Design review of a nanobody against UPF0102 protein CHR90_13005

The starting design is a 120-residue nanobody (VHH) that sets CDR2 against a helix of its target, the Rhodospirillaceae UPF0102 protein CHR90_13005, and CDR3 against the neighboring strands and loop. All structures and effects on binding are computed estimates, untested by experiment.

Target sequence: MSTRQERGQTAYRRGRFGEGVAVLWLGLKGYRLLGRNLRTPFGEIDLLARRGRWLIAVEVKARGDMATARAAIHPSQRDRLLRALAWLVSRRPDFKDLQPRCDALLIAPGQWPRHVLNAFGDE

Starting binder sequence, numbered sequentially: EVQLVESGGGVVQPGGSLRLSCAASGFTLSKATLYWYRQAAGIERELIASIYTKNVLVYVDSVKGRFTISRDNSENTMYLQMNSLRAEDTGLYYCAAFRTLSPDSTPKYWGQGTLVTVSS

This is the structural model for those sequences.
């Protein structure tokens, strides 16, 4: 009982490891990393990246298993993330023609990362 | 066919108010990301206000507190209420929208612009 949970929580608590994996995975998918742990007036963005017309805020969900990582996608984060992205767009001329999107990257030991496009979106 | 048509521009004295409209046809505004831009003579077009969701409305500092962006879904029209106008607000005002056709296609559409002149 505790052995599996302890290992999962240990991996989960090493957020830098998860973010490192996320950066590598996004790079392999052709995204250009623009920043990590960016502070905005509306909170922090884990990763900011760009590919084509997309400007994405990626929330890294690193957990002991994939089901727990997916459960960590909270729809309540969408407005905060969009406000942070919109703030960046308003401040950066090079971002003014980009479409914001909020994604999640799910990471669990022994499994390939899962990139969930528009993970916090509603209609 | 997608169209955005601005209206409501005109000449106004400093301190006055104007309400700009952006009527959409060919798509529904309620799910689009919506923008107002302005362009003064000799200056690059600047983003001044945006609607990302009904709860996420964003303004640049120069218009915050004076301008209000809104959307009326029943009329498929976006508005920009401009109060306490100043000479520096003079310019051509454009509405724009991203229309997401699919996860891979999100074209951007522009209106033709409406002129606002604040005479000092």
């Amino acid at each position: 009982m505790s052995t599996r949970q302890e290992r999962g929580q240990t991996a989960y608590r090493r957020g830098r490891f998860g973010e490192g994996v996320a950066v590598l995975w996004l790079g392999l998918k052709g995204y250009r990393l623009l920043g990590r742990n960016l502070r905005t007036p509306f909170g922090e963005i884990d990763l900011l990246a760009r590919r084509g017309r997309w400007l994405i805020a990626v929330e890294v969900k690193a957990r002991g298993d994939m089901a727990t990582a997916r459960a960590a996608i909270h729809p309540s984060q969408r407005d905060r993330l969009l406000r942070a992205l919109a703030w960046l767009v308003s401040r950066r001329p090079d971002f003014k023609d980009l479409q914001p999107r909020c994604d999640a990257l799910l990471i669990a030991p022994g499994q390939w990362p899962r990139h969930v496009l528009n993970a916090f979106g509603d209609e | 066919e997608v169209q955005l048509v601005e209206s409501g521009g005109g000449v106004v004295q400093p301190g006055g108010s104007l309400r700009l409209s952006c009527a959409a046809s060919g798509f529904t505004l309620s799910k689009a990301t919506l923008y107002w831009y302005r362009q003064a003579a000799g200056i690059e077009r600047e983003l001044i206000a945006s609607i990302y969701t009904k709860n996420v409305l964003v303004y640049v500092d120069s218009v915050k507190g004076r301008f209000t962006i809104s959307r009326d879904n029943s009329e498929n029209t976006m508005y920009l209420q401009m109060n306490s106008l100043r000479a520096e607000d003079t310019g051509l005002y454009y509405c724009a929208a991203f229309r997401t056709l699919s996860p891979d296609s999100t074209p951007k559409y522009w209106g033709q612009g409406t002129l606002v002149t604040v005479s000092s």

In the binder's CDR2, Tyr52, Val56 and Val58 rest along the target helix, and the Asn55 backbone hydrogen-bonds to target Arg83. In CDR3, Phe98 and Thr106 sit around target Gln99, while Lys108 forms a salt bridge with target Asp97. Each variant changes the best binder so far, called the template, and is compared with it.

1. Asparagine in place of Tyr35 and arginine in place of Tyr52 are modeled together and appear to impair binding. In the template, Tyr35 of CDR1 grazes target Leu98 through Pro100, and Tyr52 lies against target Ala86 and Pro100. Polar replacements may suit this largely nonpolar patch poorly, but the variant has no reliable pose to confirm that.

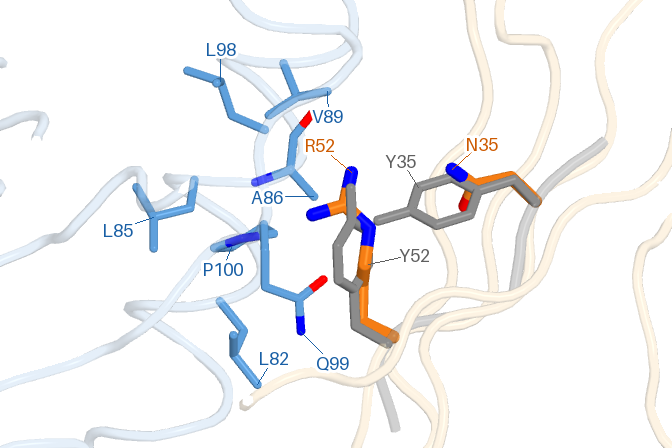
Arginine for Tyr52 and asparagine for Tyr35 are overlaid on the template pose, with old side chains gray, new ones orange and target residues, including Ala86 and Pro100, blue. Dashes in these pictures mark polar contacts in a single prediction; the description keeps to bonds found in a majority of the models.

2. Isoleucine in place of Val56 with tryptophan in place of Phe98, against the template: the predicted advantage goes to the template. Val56 nestles among target Asp79, Leu82 and Arg83, and Phe98 meets target Leu98 and Gln99. Both replacements add bulk, so crowding is possible, though the variant's placement is uncertain.

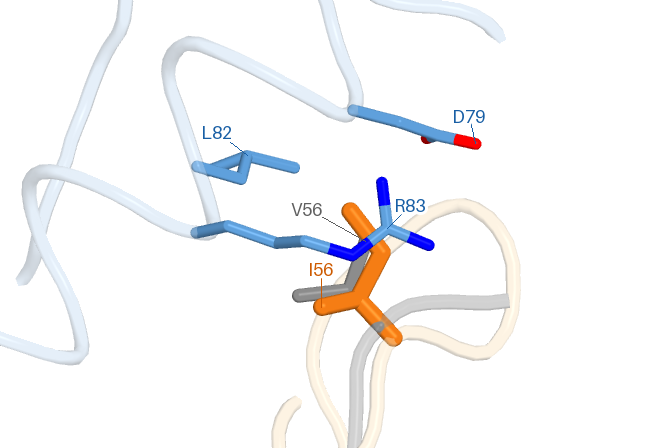
Isoleucine for Val56 is overlaid near target Asp79, Leu82 and Arg83.

3. For predicted binding, valine in place of Thr106 with tyrosine in place of Pro107 is roughly neutral. CDR3 position 106 keeps target Trp54 and trades target Gln99 for Leu117. Pro107 brushes target Arg53, whereas tyrosine finds no steady partner. The pose shifts, and binder Tyr35 and Tyr37 gain hydrogen bonds to the target backbone without evident net benefit, so the template stays.

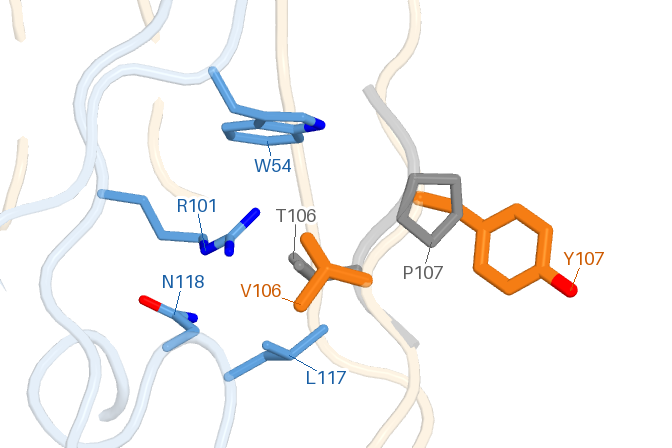
Valine for Thr106 and tyrosine for Pro107 appear in the variant's pose with target Trp54 and Leu117.

4. Modeling aspartate in place of Thr53 with threonine in place of Phe98 suggests weaker binding. Thr53 of CDR2 originally leans on target Arg78. Losing the Phe98 ring beside target Leu98 could outweigh any attraction between aspartate and arginine, but no dependable pose emerges and the two effects cannot be separated.

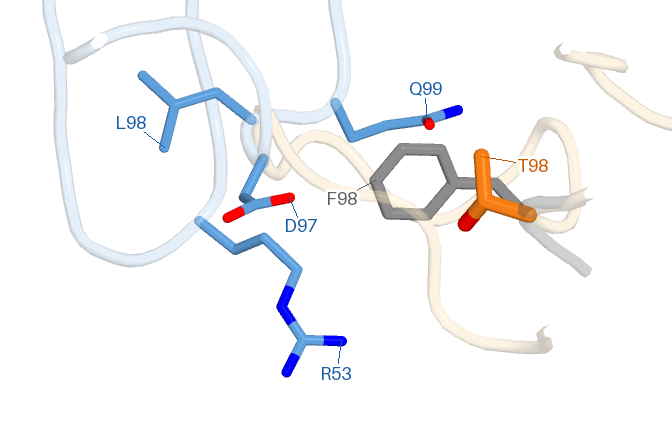
Threonine for Phe98 is overlaid near target Leu98 and Gln99.

5. With tryptophan in place of Val58 and valine in place of Phe98, the computed comparison favors the template. One change puts a large ring where valine meets target Ala86, and the other removes a ring beside target Leu98. Either could spoil the fit, and the new contacts are unresolved.

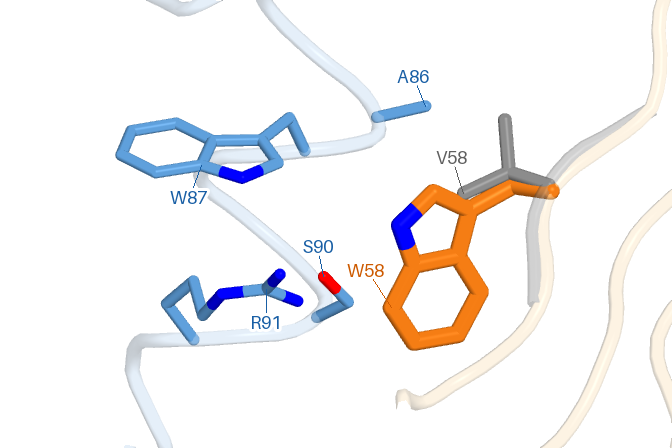
Tryptophan for Val58 is overlaid near target Ala86, Trp87 and Ser90.

6. Isoleucine in place of Tyr52 with alanine in place of Val58 is predicted to harm binding. Both original side chains cover target Ala86. Shrinking them plausibly leaves that part of the helix poorly packed, although the model cannot place this variant with confidence.

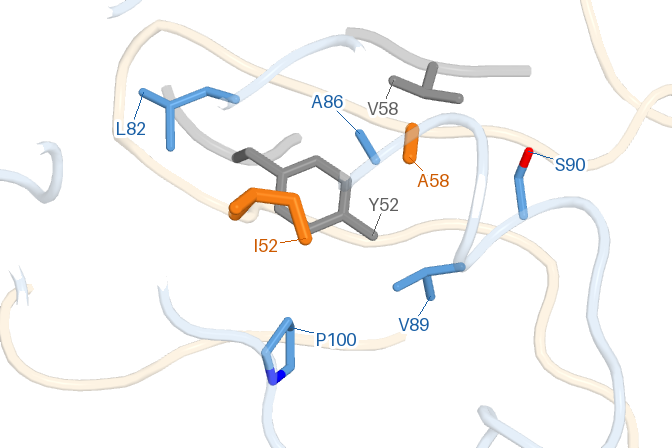
Isoleucine for Tyr52 and alanine for Val58 appear with target Ala86 and Pro100.

7. Here the model has histidine in place of Tyr52 and aspartate in place of Asn55, and binding appears to suffer. Histidine offers target Ala86 and Pro100 a smaller, more polar ring, while aspartate brings negative charge near both Arg83 and Asp79 of the target. Without a settled pose, either remains a possible cause.

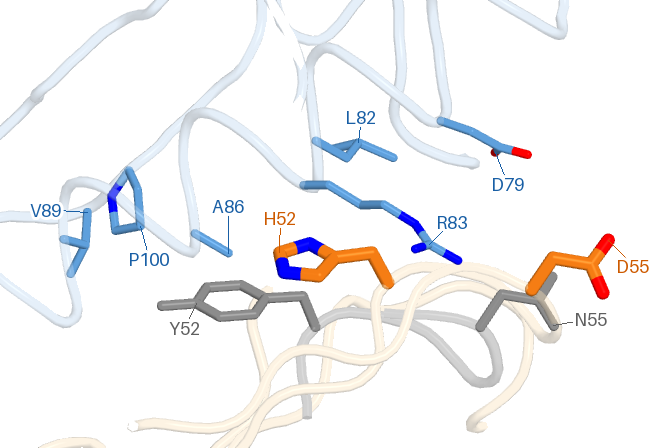
Histidine for Tyr52 and aspartate for Asn55 appear with target Asp79, Arg83 and Ala86.

8. Isoleucine in place of Val56, alone, against the template: the template has the predicted advantage. This half of variant 2 is enough to make the pose uncertain. The space among target Asp79, Leu82 and Arg83 may have little room for another carbon.

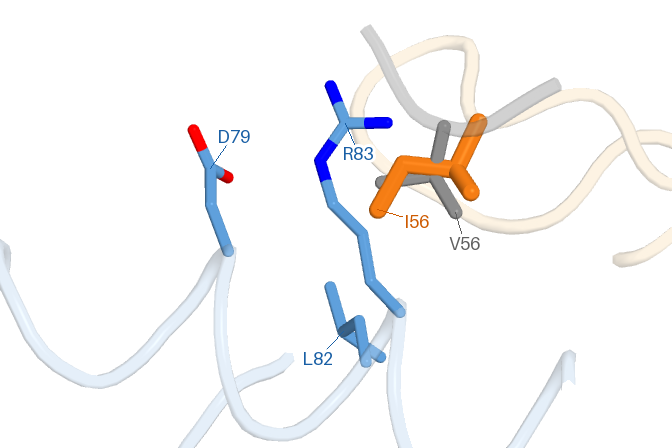
Isoleucine for Val56 appears with target Asp79, Leu82 and Arg83.

9. For computed binding, alanine in place of Thr28 is harmful. This CDR1 residue has no lasting contact with the target, so contacts do not explain why the pose becomes unreliable. The starting pose may be marginal, which argues for caution in reading chemistry into the other losses on this template.

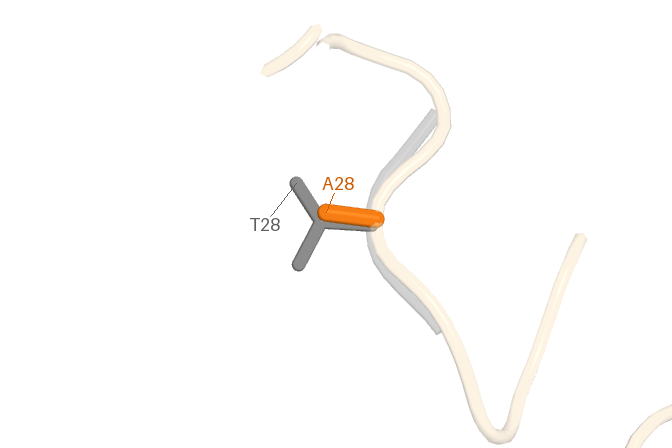
Alanine for Thr28 is overlaid on the template pose, with no target residue close enough to draw.

10. Phenylalanine in place of Val56 appears to weaken binding in the model. Valine's packing against target Asp79, Leu82 and Arg83 gives way to an ill-defined arrangement. As with isoleucine, the larger side chain may not fit.

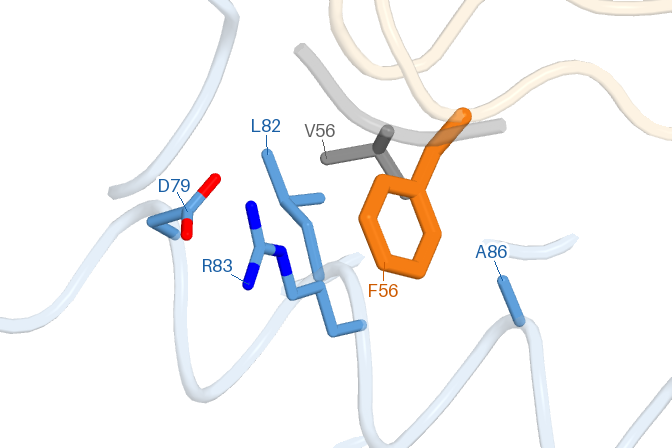
Phenylalanine for Val56 appears with target Asp79, Leu82, Arg83 and Ala86.

11. Phenylalanine in place of Tyr35 with serine in place of Asn55 loses to the template in predicted binding. The first removes a hydroxyl from a ring lightly touching the target, and the second shortens the residue whose backbone bonds to target Arg83. No trustworthy pose shows which matters.

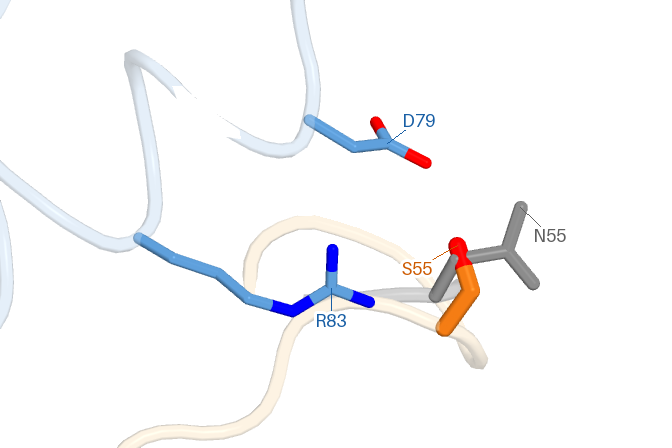
Serine for Asn55 is overlaid near target Asp79 and Arg83.

12. For predicted binding, lysine in place of Thr33 is strongly beneficial. The CDR1 threonine only skims target Gln99, whereas lysine lies against target Pro100, probably because its long chain spans the gap. Binder Phe98 also gains target Pro100, while in the framework Glu44 meets target Lys96 and Arg45 forms a salt bridge with target Asp97. This variant becomes the template.

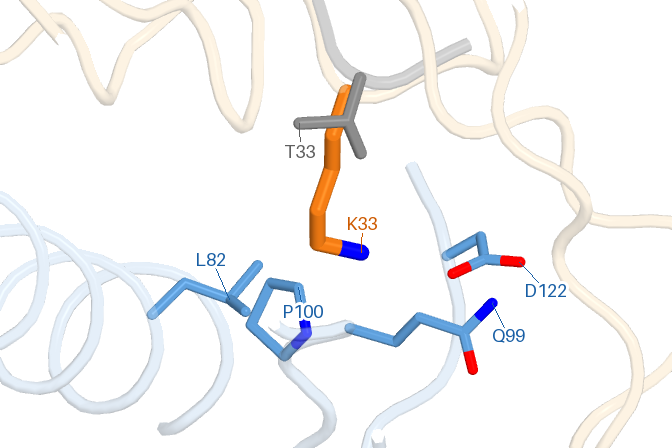
Lysine for Thr33 appears with target Gln99, Pro100 and Asp122.

13. Valine in place of Thr106, modeled on the new template, appears to impair binding. Both residues touch target Trp54 and hydrogen-bond through their backbone to target Gln99, so local contacts do not explain the decline. Nearby, binder Asp104 loses contact with target Leu117, perhaps reflecting a small rearrangement of CDR3.

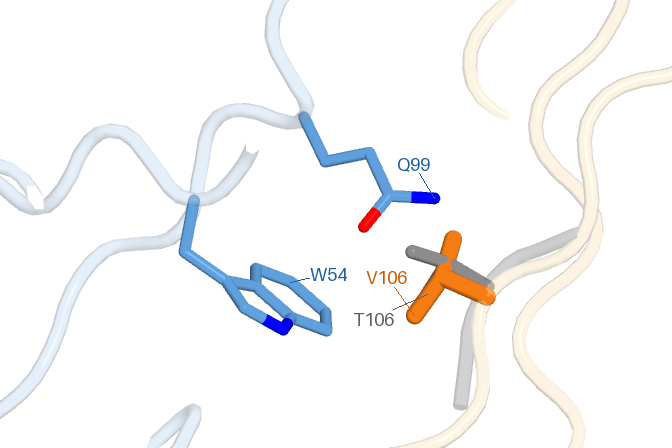
Valine for Thr106 appears with target Trp54 and Gln99.

14. Leucine in place of Asn55, against the template: a large predicted advantage to the template. Asn55 now hydrogen-bonds to target Asp79 in addition to its backbone bond with target Arg83. Leucine is similar in size but its side chain cannot hydrogen-bond, which may be why a well-defined pose is lost.

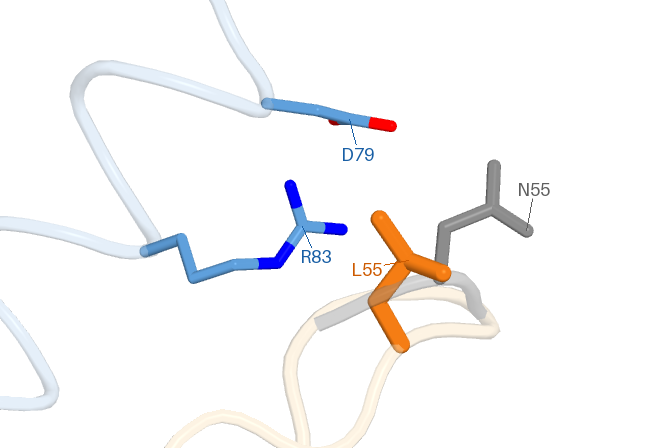
Leucine for Asn55 is overlaid near target Asp79 and Arg83.

15. Tryptophan in place of Asp104 is computed to be very harmful to binding. The CDR3 aspartate rests against target Leu117. A bulky indole may be hard to accommodate in this loop, though the variant's own contacts cannot be assigned.

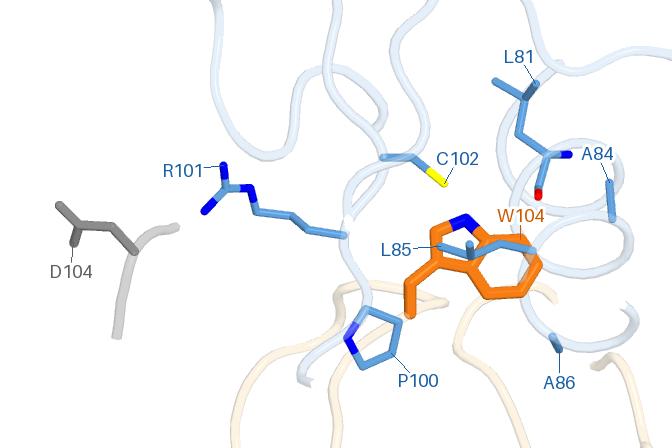
Tryptophan for Asp104 is overlaid near target Leu85, Pro100 and Arg101.

16. With alanine in place of Val58, modeled binding appears much weaker. Valine covers target Ala86, and trimming it leaves the pose in doubt. Isolating this change from variant 6 supports the idea that the helix needs more nonpolar surface here than a methyl group supplies.

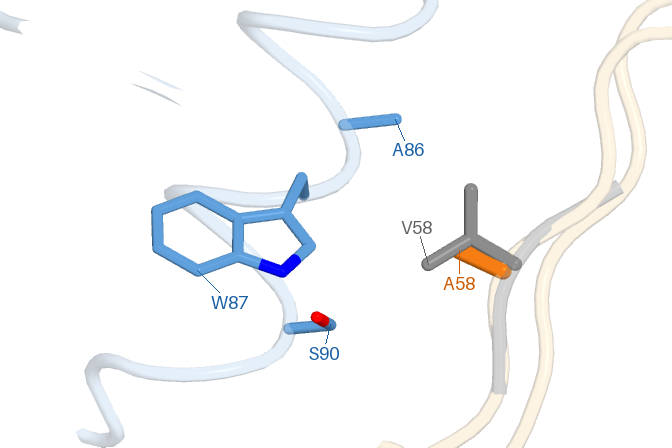
Alanine for Val58 is overlaid near target Ala86, Trp87 and Ser90.

17. Tryptophan in place of Tyr52 with serine in place of Asp104, against the template: a large predicted advantage to the variant. Tryptophan keeps target Leu82, Ala86 and Pro100 and adds Leu85, plausibly filling that hydrophobic patch better. Serine leaves target Leu117 and just brushes target Trp54. As the pose shifts, binder Leu47, Val58 and Leu101 gain target Ser90, Trp87 and Trp54, respectively, while binder Tyr37 and Glu44 lose their polar links to target Lys96. Neither change can be credited alone, and both enter the template.

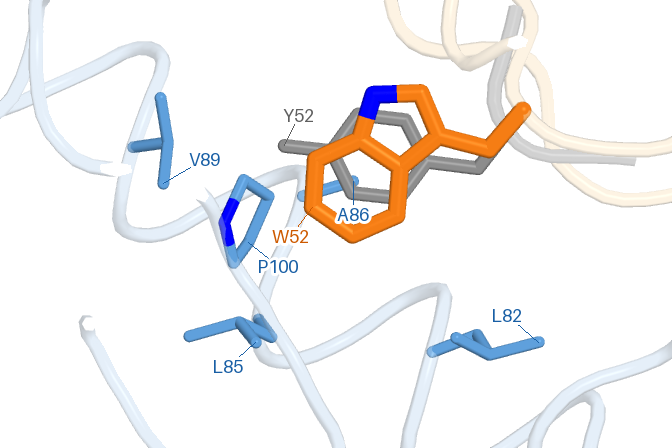
Tryptophan for Tyr52 appears with target Leu82, Leu85, Ala86 and Pro100.

18. For predicted binding, arginine in place of Thr53 makes little difference. Threonine now touches target Asp122, whereas arginine lies against target Arg78 and Leu82 and forms a salt bridge with target Asp79. The nearby like charge of target Arg78 and the loss of binder Asn55's hydrogen bond to target Asp79 may cancel the gain. Threonine stays.

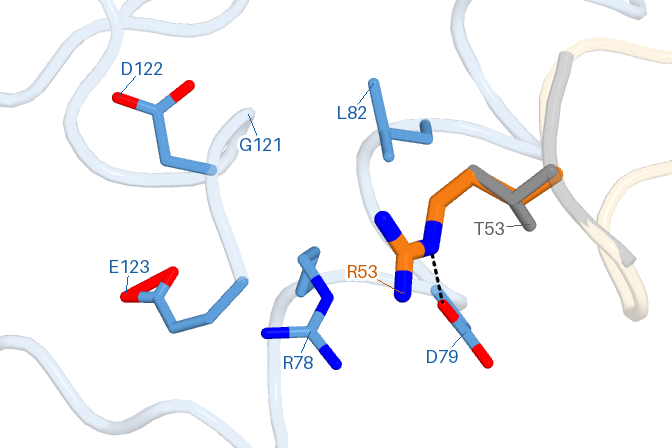
Arginine for Thr53 appears with target Arg78, Asp79, Leu82 and Asp122.

The best design is variant 17, carrying Lys33, Trp52 and Ser104. It has a confidently modeled interface and is predicted to bind far better than the starting design.

Final binder sequence: EVQLVESGGGVVQPGGSLRLSCAASGFTLSKAKLYWYRQAAGIERELIASIWTKNVLVYVDSVKGRFTISRDNSENTMYLQMNSLRAEDTGLYYCAAFRTLSPSSTPKYWGQGTLVTVSS

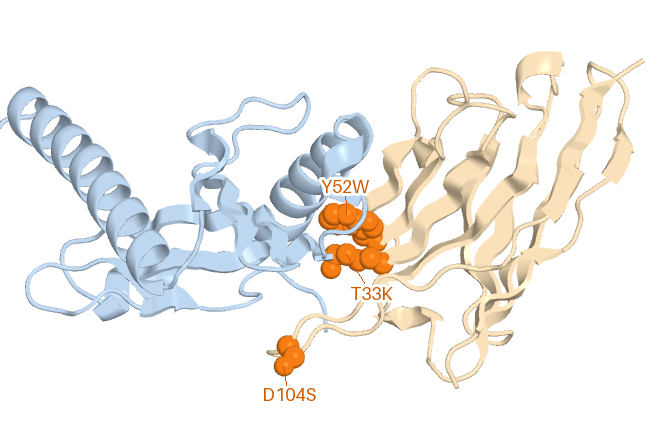
The final complex shows the target in pale blue and the binder in pale orange, with binder Lys33, Trp52 and Ser104 as orange spheres.

The predictions favor a binder that covers the nonpolar patch formed by target Leu82, Leu85, Ala86 and Pro100. On the binder, that means lysine at 33 to reach the proline, the only gain traced to a single change, and a large aromatic at 52, with tryptophan supported only alongside serine at 104. Along the helix, they favor a hydrogen-bonding asparagine at 55 and compact valines at 56 and 58. Binder Phe98, Leu101 and Thr106 hold the adjoining surface around target Gln99, and framework Asp61 pairs with target Arg91.

The predictions most strongly disfavor leucine at binder position 55, alanine at 58 and tryptophan at 104. Valine at 106 and arginine at 53 bring no expected benefit. Enlarging Val56, shrinking the ring at 52 or replacing Phe98 also looks unfavorable, but that evidence comes from an apparently fragile starting pose and, for 52 and 98, only from paired changes.